# Side-chain swaps in a minibinder against a saposin B-type domain

The binder covered a largely hydrophobic, mostly helical surface on the saposin B-type domain of sphingomyelin phosphodiesterase A from *Dictyostelium discoideum*. All structures and effects on binding were computed predictions, not measurements.

Target sequence: IQLSCDVCQIGASLLEDFIKKNASLTEIIKGLSDLCIASKEEQPEVCTGILNNYVPIIVDVLIQSDFTPSQLCGYFKICSATG

Starting binder, 94 residues: SSDKISLEQVLKADKYFLESIKKVKNGDKDEIVKVMKDLVDFVLKEFPDIEEIKEFAEEIKEFIKNSKKYSLKELRIEAILFILGLAAYLVANL

A model of the two together, with the target as the first chain:
Amino acid sequence: IQLSCDVCQIGASLLEDFIKKNASLTEIIKGLSDLCIASKEEQPEVCTGILNNYVPIIVDVLIQSDFTPSQLCGYFKICSATG
Amino acid sequence: SSDKISLEQVLKADKYFLESIKKVKNGDKDEIVKVMKDLVDFVLKEFPDIEEIKEFAEEIKEFIKNSKKYSLKELRIEAILFILGLAAYLVANL
Repeated sequence: IQLSCDVCQIGASLLEDFIKKNASLTEIIKGLSDLCIASKEEQPEVCTGILNNYVPIIVDVLIQSDFTPSQLCGYFKICSATG
Repeated sequence: SSDKISLEQVLKADKYFLESIKKVKNGDKDEIVKVMKDLVDFVLKEFPDIEEIKEFAEEIKEFIKNSKKYSLKELRIEAILFILGLAAYLVANL
């Protein structure tokens, strides 16, 4: 299991928790940015900038689809599909 | 494996991916297919030696090949998911 997969799974779990609590996009981005800082990002402003651009898109897709946030990690090739 | 992915390349790709998502959100099926074809050309040119990017590109080509089987909504969502996957991969391996 790669370190990047572990980070994605932690981020997905946080996103699921935020969505269940009806957190705002601002709260979600803040929480995920803290994960970016805590994991391995040496350039946290890049990580935060990417999250600001992509998290609204990800949330919108999750609302329109049957995917869970954790399933996206496999779909995105960050984690291996379990077989 | 990450020495082939620079911050400069990721920022360039990010701008391209966000523009592509806008086109997918506003496009009909033919426009979405064109965006995805152009996306494949972009990522293979920008990241020519990354096996996972080649795998993404092959999956996108197969998606395009089967595009007529999807409704407009399904095609749009799948296209956005592919773009998000490329973005997530590049960030995770920066």

Binder helix 1 lay along target V46, N53, Y54 and I57. Helix 4 covered a patch that included target I50, Y54, I58, V61, Y75 and F76, while helix 3 met target F76 and K77. Each variant was made from, and compared with, the best design at that point, called the parent sequence.

## F82I

Binder F82, in helix 4, had no stable contact with the target. The isoleucine variant scored level with the parent sequence and was not kept. I82 only grazed target F76, suggesting that neither side chain contributed much.

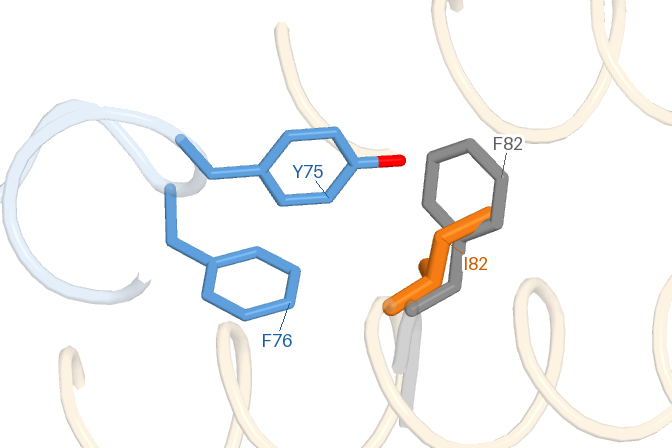
F82I near target Y75 and F76, with the old side chain in gray, the new one in orange and target residues in blue. Dashes in these pictures mark polar contacts in a single prediction; the text goes by what most predictions agree on, which may be fewer bonds.

## A88V

Binder A88, in helix 4, rested against target F76. Swapping it for valine left predicted binding essentially unchanged, and alanine stayed. V88 reached target I78 as well as F76, but binder I80 lost target V61 and binder L84 lost target Y54, so gains and losses may have cancelled.

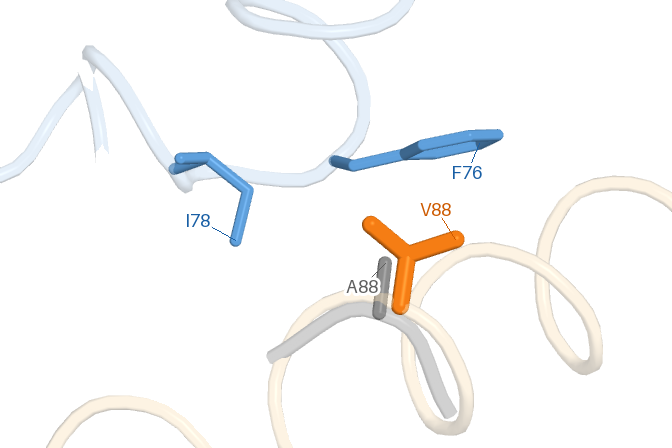
A88V beside target F76 and I78.

## E78A

In helix 4, binder E78 formed a hydrogen bond with target Y75. With alanine there, the variant scored far below the parent sequence and could not be placed reliably on the target. A methyl group cannot accept a hydrogen bond from tyrosine, and that bond may have helped to position the helix.

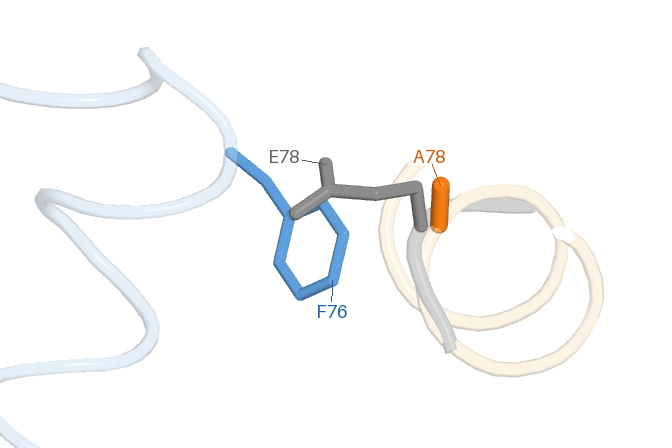
E78A with target F76, the old binder superimposed on the new pose.

## L84F

Binder L84, in helix 4, sat among target Y54, I57, I58 and F76. Phenylalanine was predicted to weaken binding. The ring kept these neighbors except I57, while binder L7 and I21 lost their contacts with target V46 and I57, respectively. The bulkier side chain probably fitted less well and disturbed the adjacent helix 1.

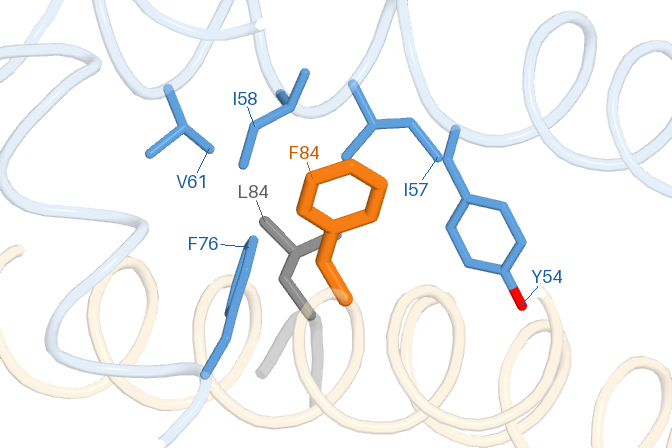
L84F among target Y54, I57, I58, V61 and F76.

## E59R + E78V

These swaps replaced binder E59 in helix 3, which formed a salt bridge with target K77, and binder E78, the partner of target Y75. Predicted binding was much weaker, and no dependable binding mode emerged. Arginine could repel the lysine and valine cannot keep the hydrogen bond, although E78A suggested that losing E78 might be enough.

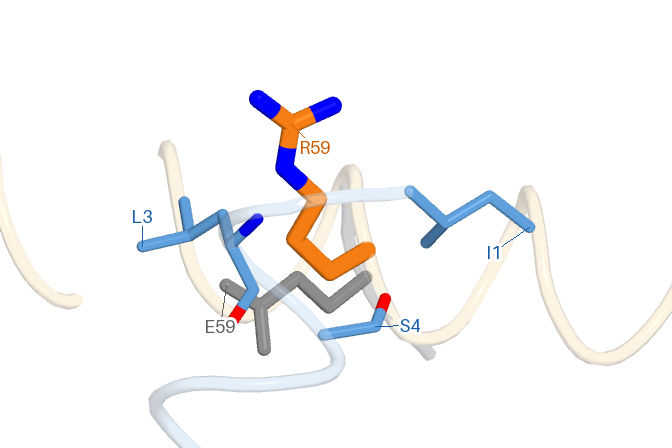
E59R with target I1, L3 and S4, the old binder superimposed on the new pose.

## V10W + I77N

Binder V10, in helix 1, made no persistent contact, and binder I77, in helix 4, only brushed target V61 and Q64. The double variant scored above the parent sequence and replaced it. W10 lay against target I50 and Y54, and N77 formed a hydrogen bond to the backbone of target Q64. The large indole plausibly covered hydrophobic surface beyond valine's reach, but this variant could not separate the two contributions.

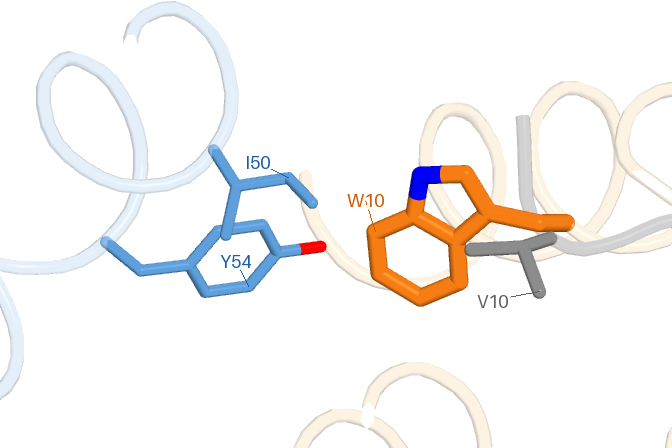
V10W beside target I50 and Y54.

## S1L

Binder S1, in the N-terminal loop, had no regular partner on the target. Leucine scored slightly below the parent sequence and was dropped. L1 found no partner either, although binder A88 and A92 gained contact with target I78. The contacts did not explain the small decline.

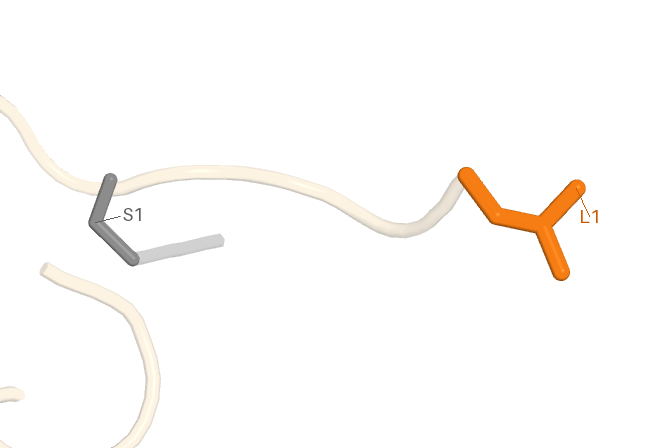
S1L, with the old binder superimposed on the new pose and no target residue near enough to draw.

## D14F + E59D

Binder D14, in helix 1, lay against target Y54 and formed a hydrogen bond with it, while binder E59 paired with target K77. Swapping both was predicted to weaken binding greatly, and the binder's position became uncertain. Phenylalanine cannot keep the hydrogen bond, and the shorter aspartate may not reach the lysine. Either change, or both, could have been responsible.

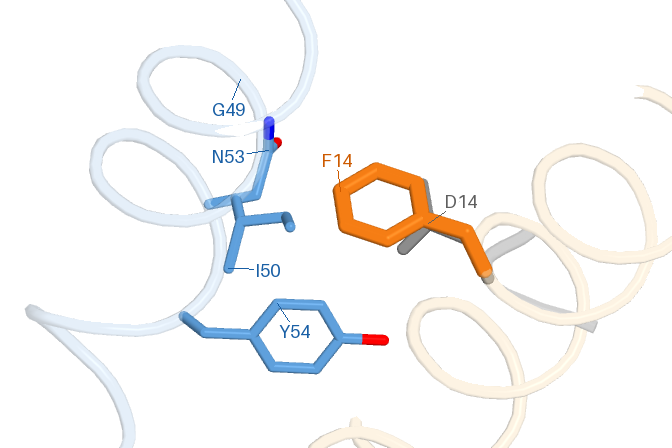
D14F near target G49, I50, N53 and Y54.

## G85A

Binder G85, in helix 4, made only marginal contact with target F76. The alanine variant scored slightly above the parent sequence and was carried forward. Its added methyl group sat against the F76 ring, probably filling a small gap. Alanine also favors a helix more than glycine does.

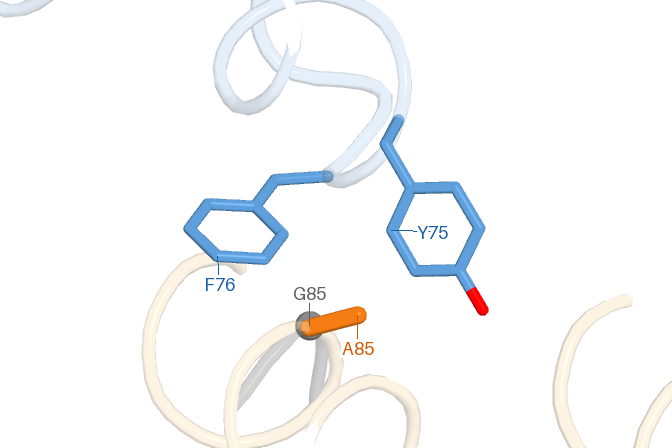
G85A beside target Y75 and F76.

## F17K

In helix 1, binder F17 lightly touched target Y54. Lysine put the variant far below the parent sequence, with no trustworthy model of the complex. So slight a contact hardly explained the loss. The phenyl ring may have supported the binder's own fold, or a charge may have been poorly tolerated beside the hydrophobic interface.

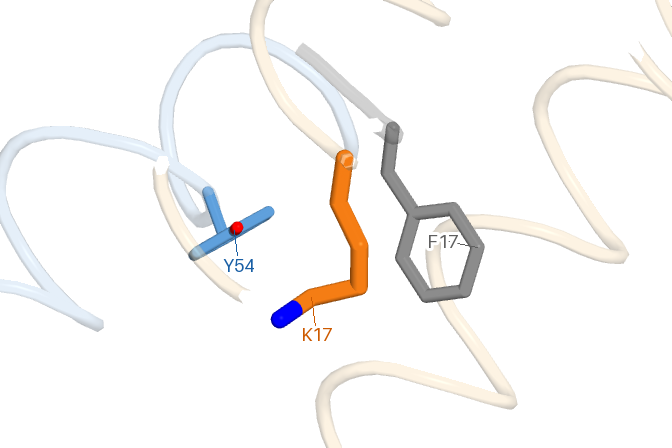
F17K near target Y54.

## A87F

Binder A87, in helix 4, lay against target Y54. Phenylalanine was predicted to weaken binding sharply. F87 contacted target I50 and Y54, the pair already covered by binder W10, and W10 lost Y54. The two large side chains probably competed for the same space.

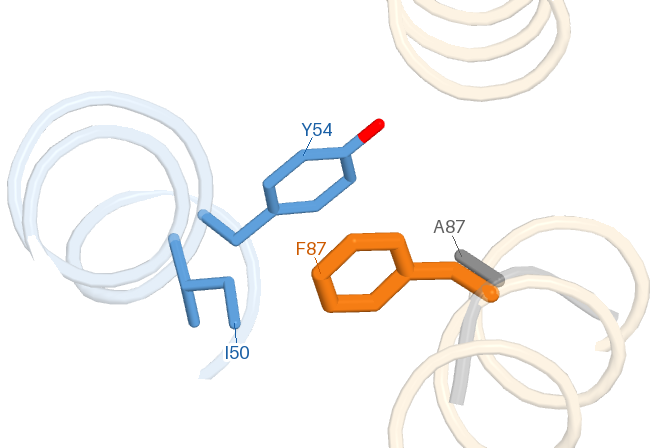
A87F beside target I50 and Y54.

## F17I + A88V

Binder F17 skimmed target Y54, and binder A88 met target F76. Together the swaps scored below the parent sequence. I17 made firmer contact with target Y54 and V88 again added target I78, while binder F56 lost target K77. Because A88V alone had been neutral in an earlier parent sequence, loss of the F17 ring was the likelier cause, consistent with F17K.

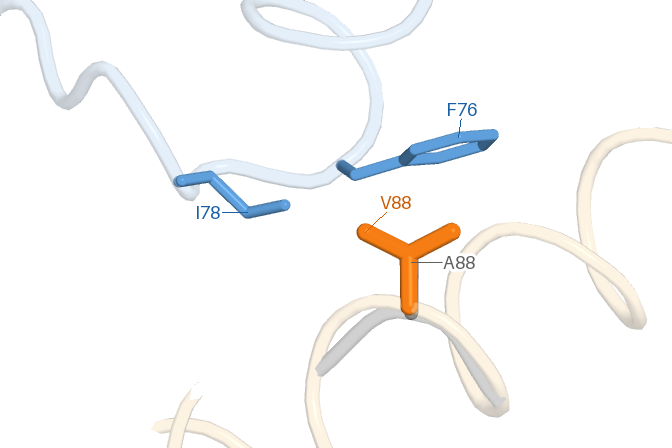
A88V, from the double swap, beside target F76 and I78.

## W10I

Binder W10 covered target I50 and Y54. The isoleucine variant scored far below the parent sequence. I10 made no lasting contact, and binder L81, L84 and A88 lost target V61, I57 and F76, respectively. Hydrophobicity alone thus seemed insufficient without the reach of the indole. This supported a role for tryptophan in the earlier double swap, though it left the contribution of binder N77 unresolved.

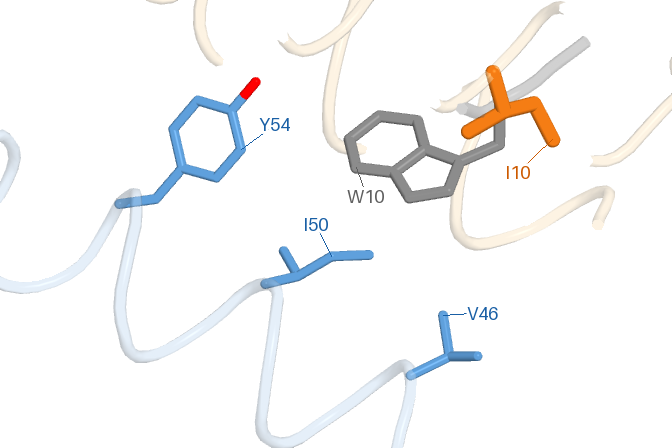
W10I near target V46, I50 and Y54.

## E78F

This swap put an aromatic ring in place of binder E78, the hydrogen-bond partner of target Y75. It was predicted to weaken binding. F78 did not settle against the target, and binder L81 also lost Y75. Every variant lacking E78 had scored below its parent sequence, which pointed to a need for the polar interaction that bulk could not meet.

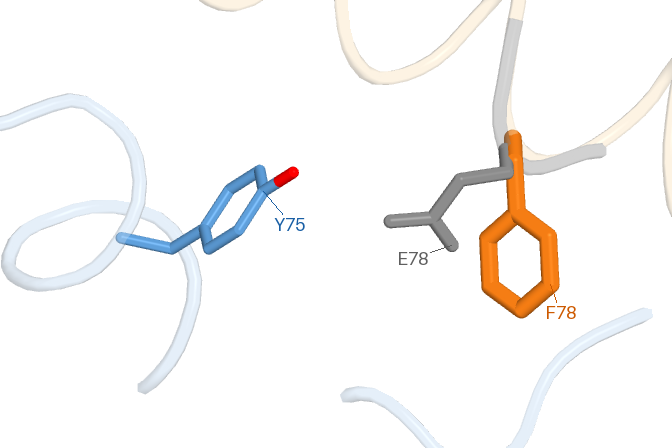
E78F near target Y75.

## F56A

In the current parent sequence, binder F56 in helix 3 leaned on target K77. Trimming it to alanine made no appreciable difference to predicted binding, and the swap was not kept. A56 had no stable contact. Binder V91 and L94 picked up target I1, while binder A92 lost its backbone hydrogen bond to target S4. Either the ring contributed little or the new C-terminal contacts offset its loss.

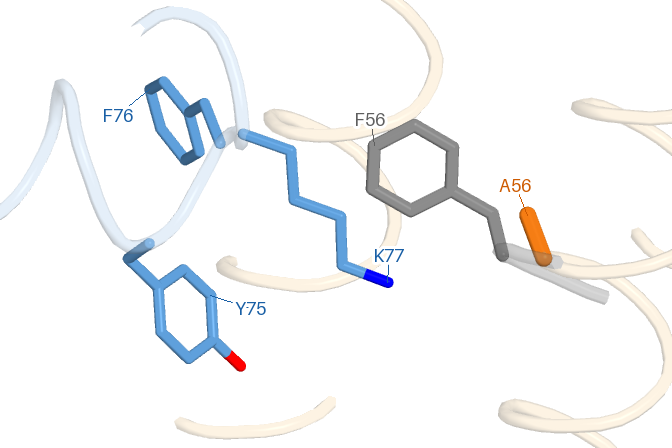
F56A near target Y75, F76 and K77.

## L81Y

Binder L81, in helix 4, nestled among target V61, F67 and Y75. Tyrosine scored below the parent sequence. Y81 retained those neighbors and added target L72, and binder A92 exchanged its hydrogen bond to target S4 for contact with target L3. The contacts gave no clear explanation, but burying a larger ring and its hydroxyl in a hydrophobic patch may have been costly.

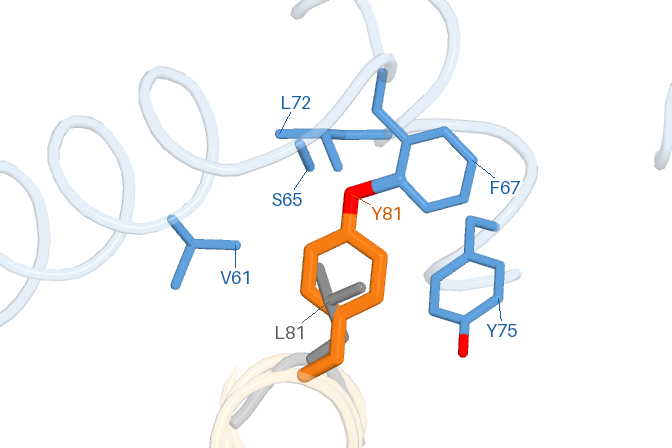
L81Y among target V61, S65, F67, L72 and Y75.

## L84E

Glutamate replaced binder L84, which contacted target Y54, I57, I58 and F76. Predicted binding weakened. E84 retained only target Y54 and I58, and nearby binder L81 lost target F67 and Y75. Burying a carboxylate was probably unfavorable, and together with L84F the result suggested a site suited to a medium-sized aliphatic side chain.

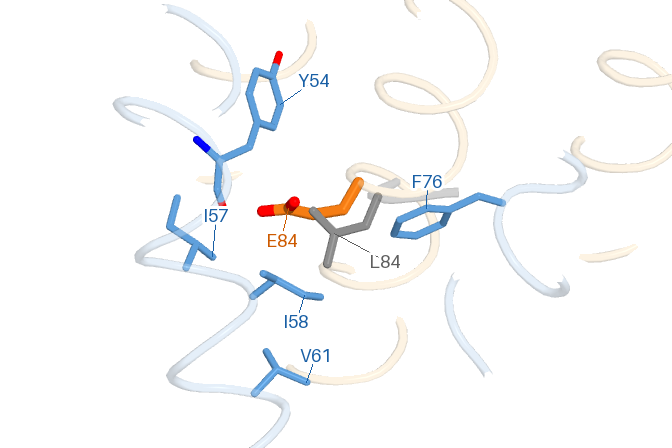
L84E among target Y54, I57, I58, V61 and F76.

## F56R

Binder F56, still resting on target K77, was swapped for arginine. The change was predicted to strengthen binding and was kept. R56 formed a hydrogen bond to the backbone of target F76, despite lying near the positive charge of target K77. Binder V91 and L94 gained target I1, and binder A92 traded target S4 for L3. Much of that C-terminal change had also accompanied the neutral F56A swap, making the arginine's hydrogen bond the likelier source of the gain.

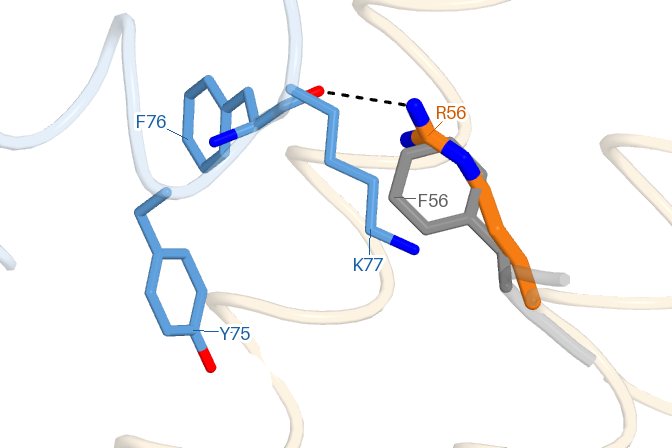
F56R near target Y75, F76 and K77.

## V10W + F56R + I77N + G85A

The best design combined these swaps and scored far above the starting binder. Its interface, predicted with moderate confidence, also included a salt bridge between binder K25 and target D60.

Final binder: SSDKISLEQWLKADKYFLESIKKVKNGDKDEIVKVMKDLVDFVLKEFPDIEEIKERAEEIKEFIKNSKKYSLKELRNEAILFILALAAYLVANL

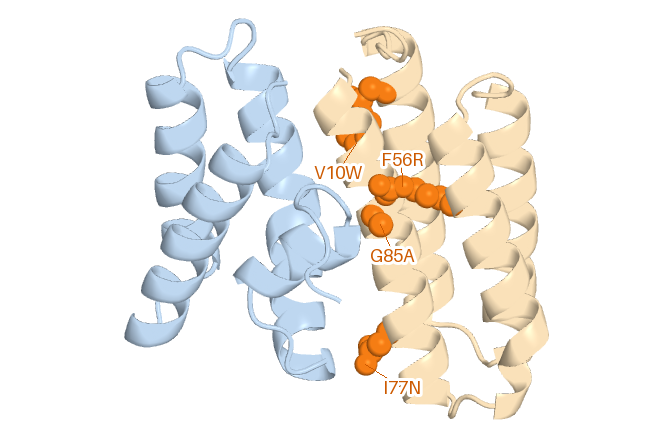
The whole final complex, with the target in pale blue, the binder in pale orange and side chains that differ from the start as orange spheres.

## What the target wants from a binder

The predictions favored closely fitted nonpolar side chains across the center of the site. These were tryptophan at binder position 10 over target I50 and Y54, leucine at 81 against target V61, F67 and Y75, and leucine at 84 among target Y54, I57, I58 and F76. Alanine suited binder position 87 and was slightly preferred to glycine at 85. Phenylalanine was favored at binder position 17 despite little direct contact.

Around this center, the predictions favored polar partners: binder E78 for target Y75 and binder R56 for the backbone of target F76. Binder D14, E59 and N77 also made polar contacts, but none was changed alone, so their individual importance remained uncertain. Binder positions 82 and 88 tolerated the single hydrophobic swaps tried.

The predictions disfavored aromatic rings at binder positions 81, 84 and 87, lysine at 17, glutamate at 84, a smaller side chain at 10 and removal of E78. Extra contact alone was a poor guide, since L81Y and A87F each reached more of the target from the swapped position yet scored below the parent sequence.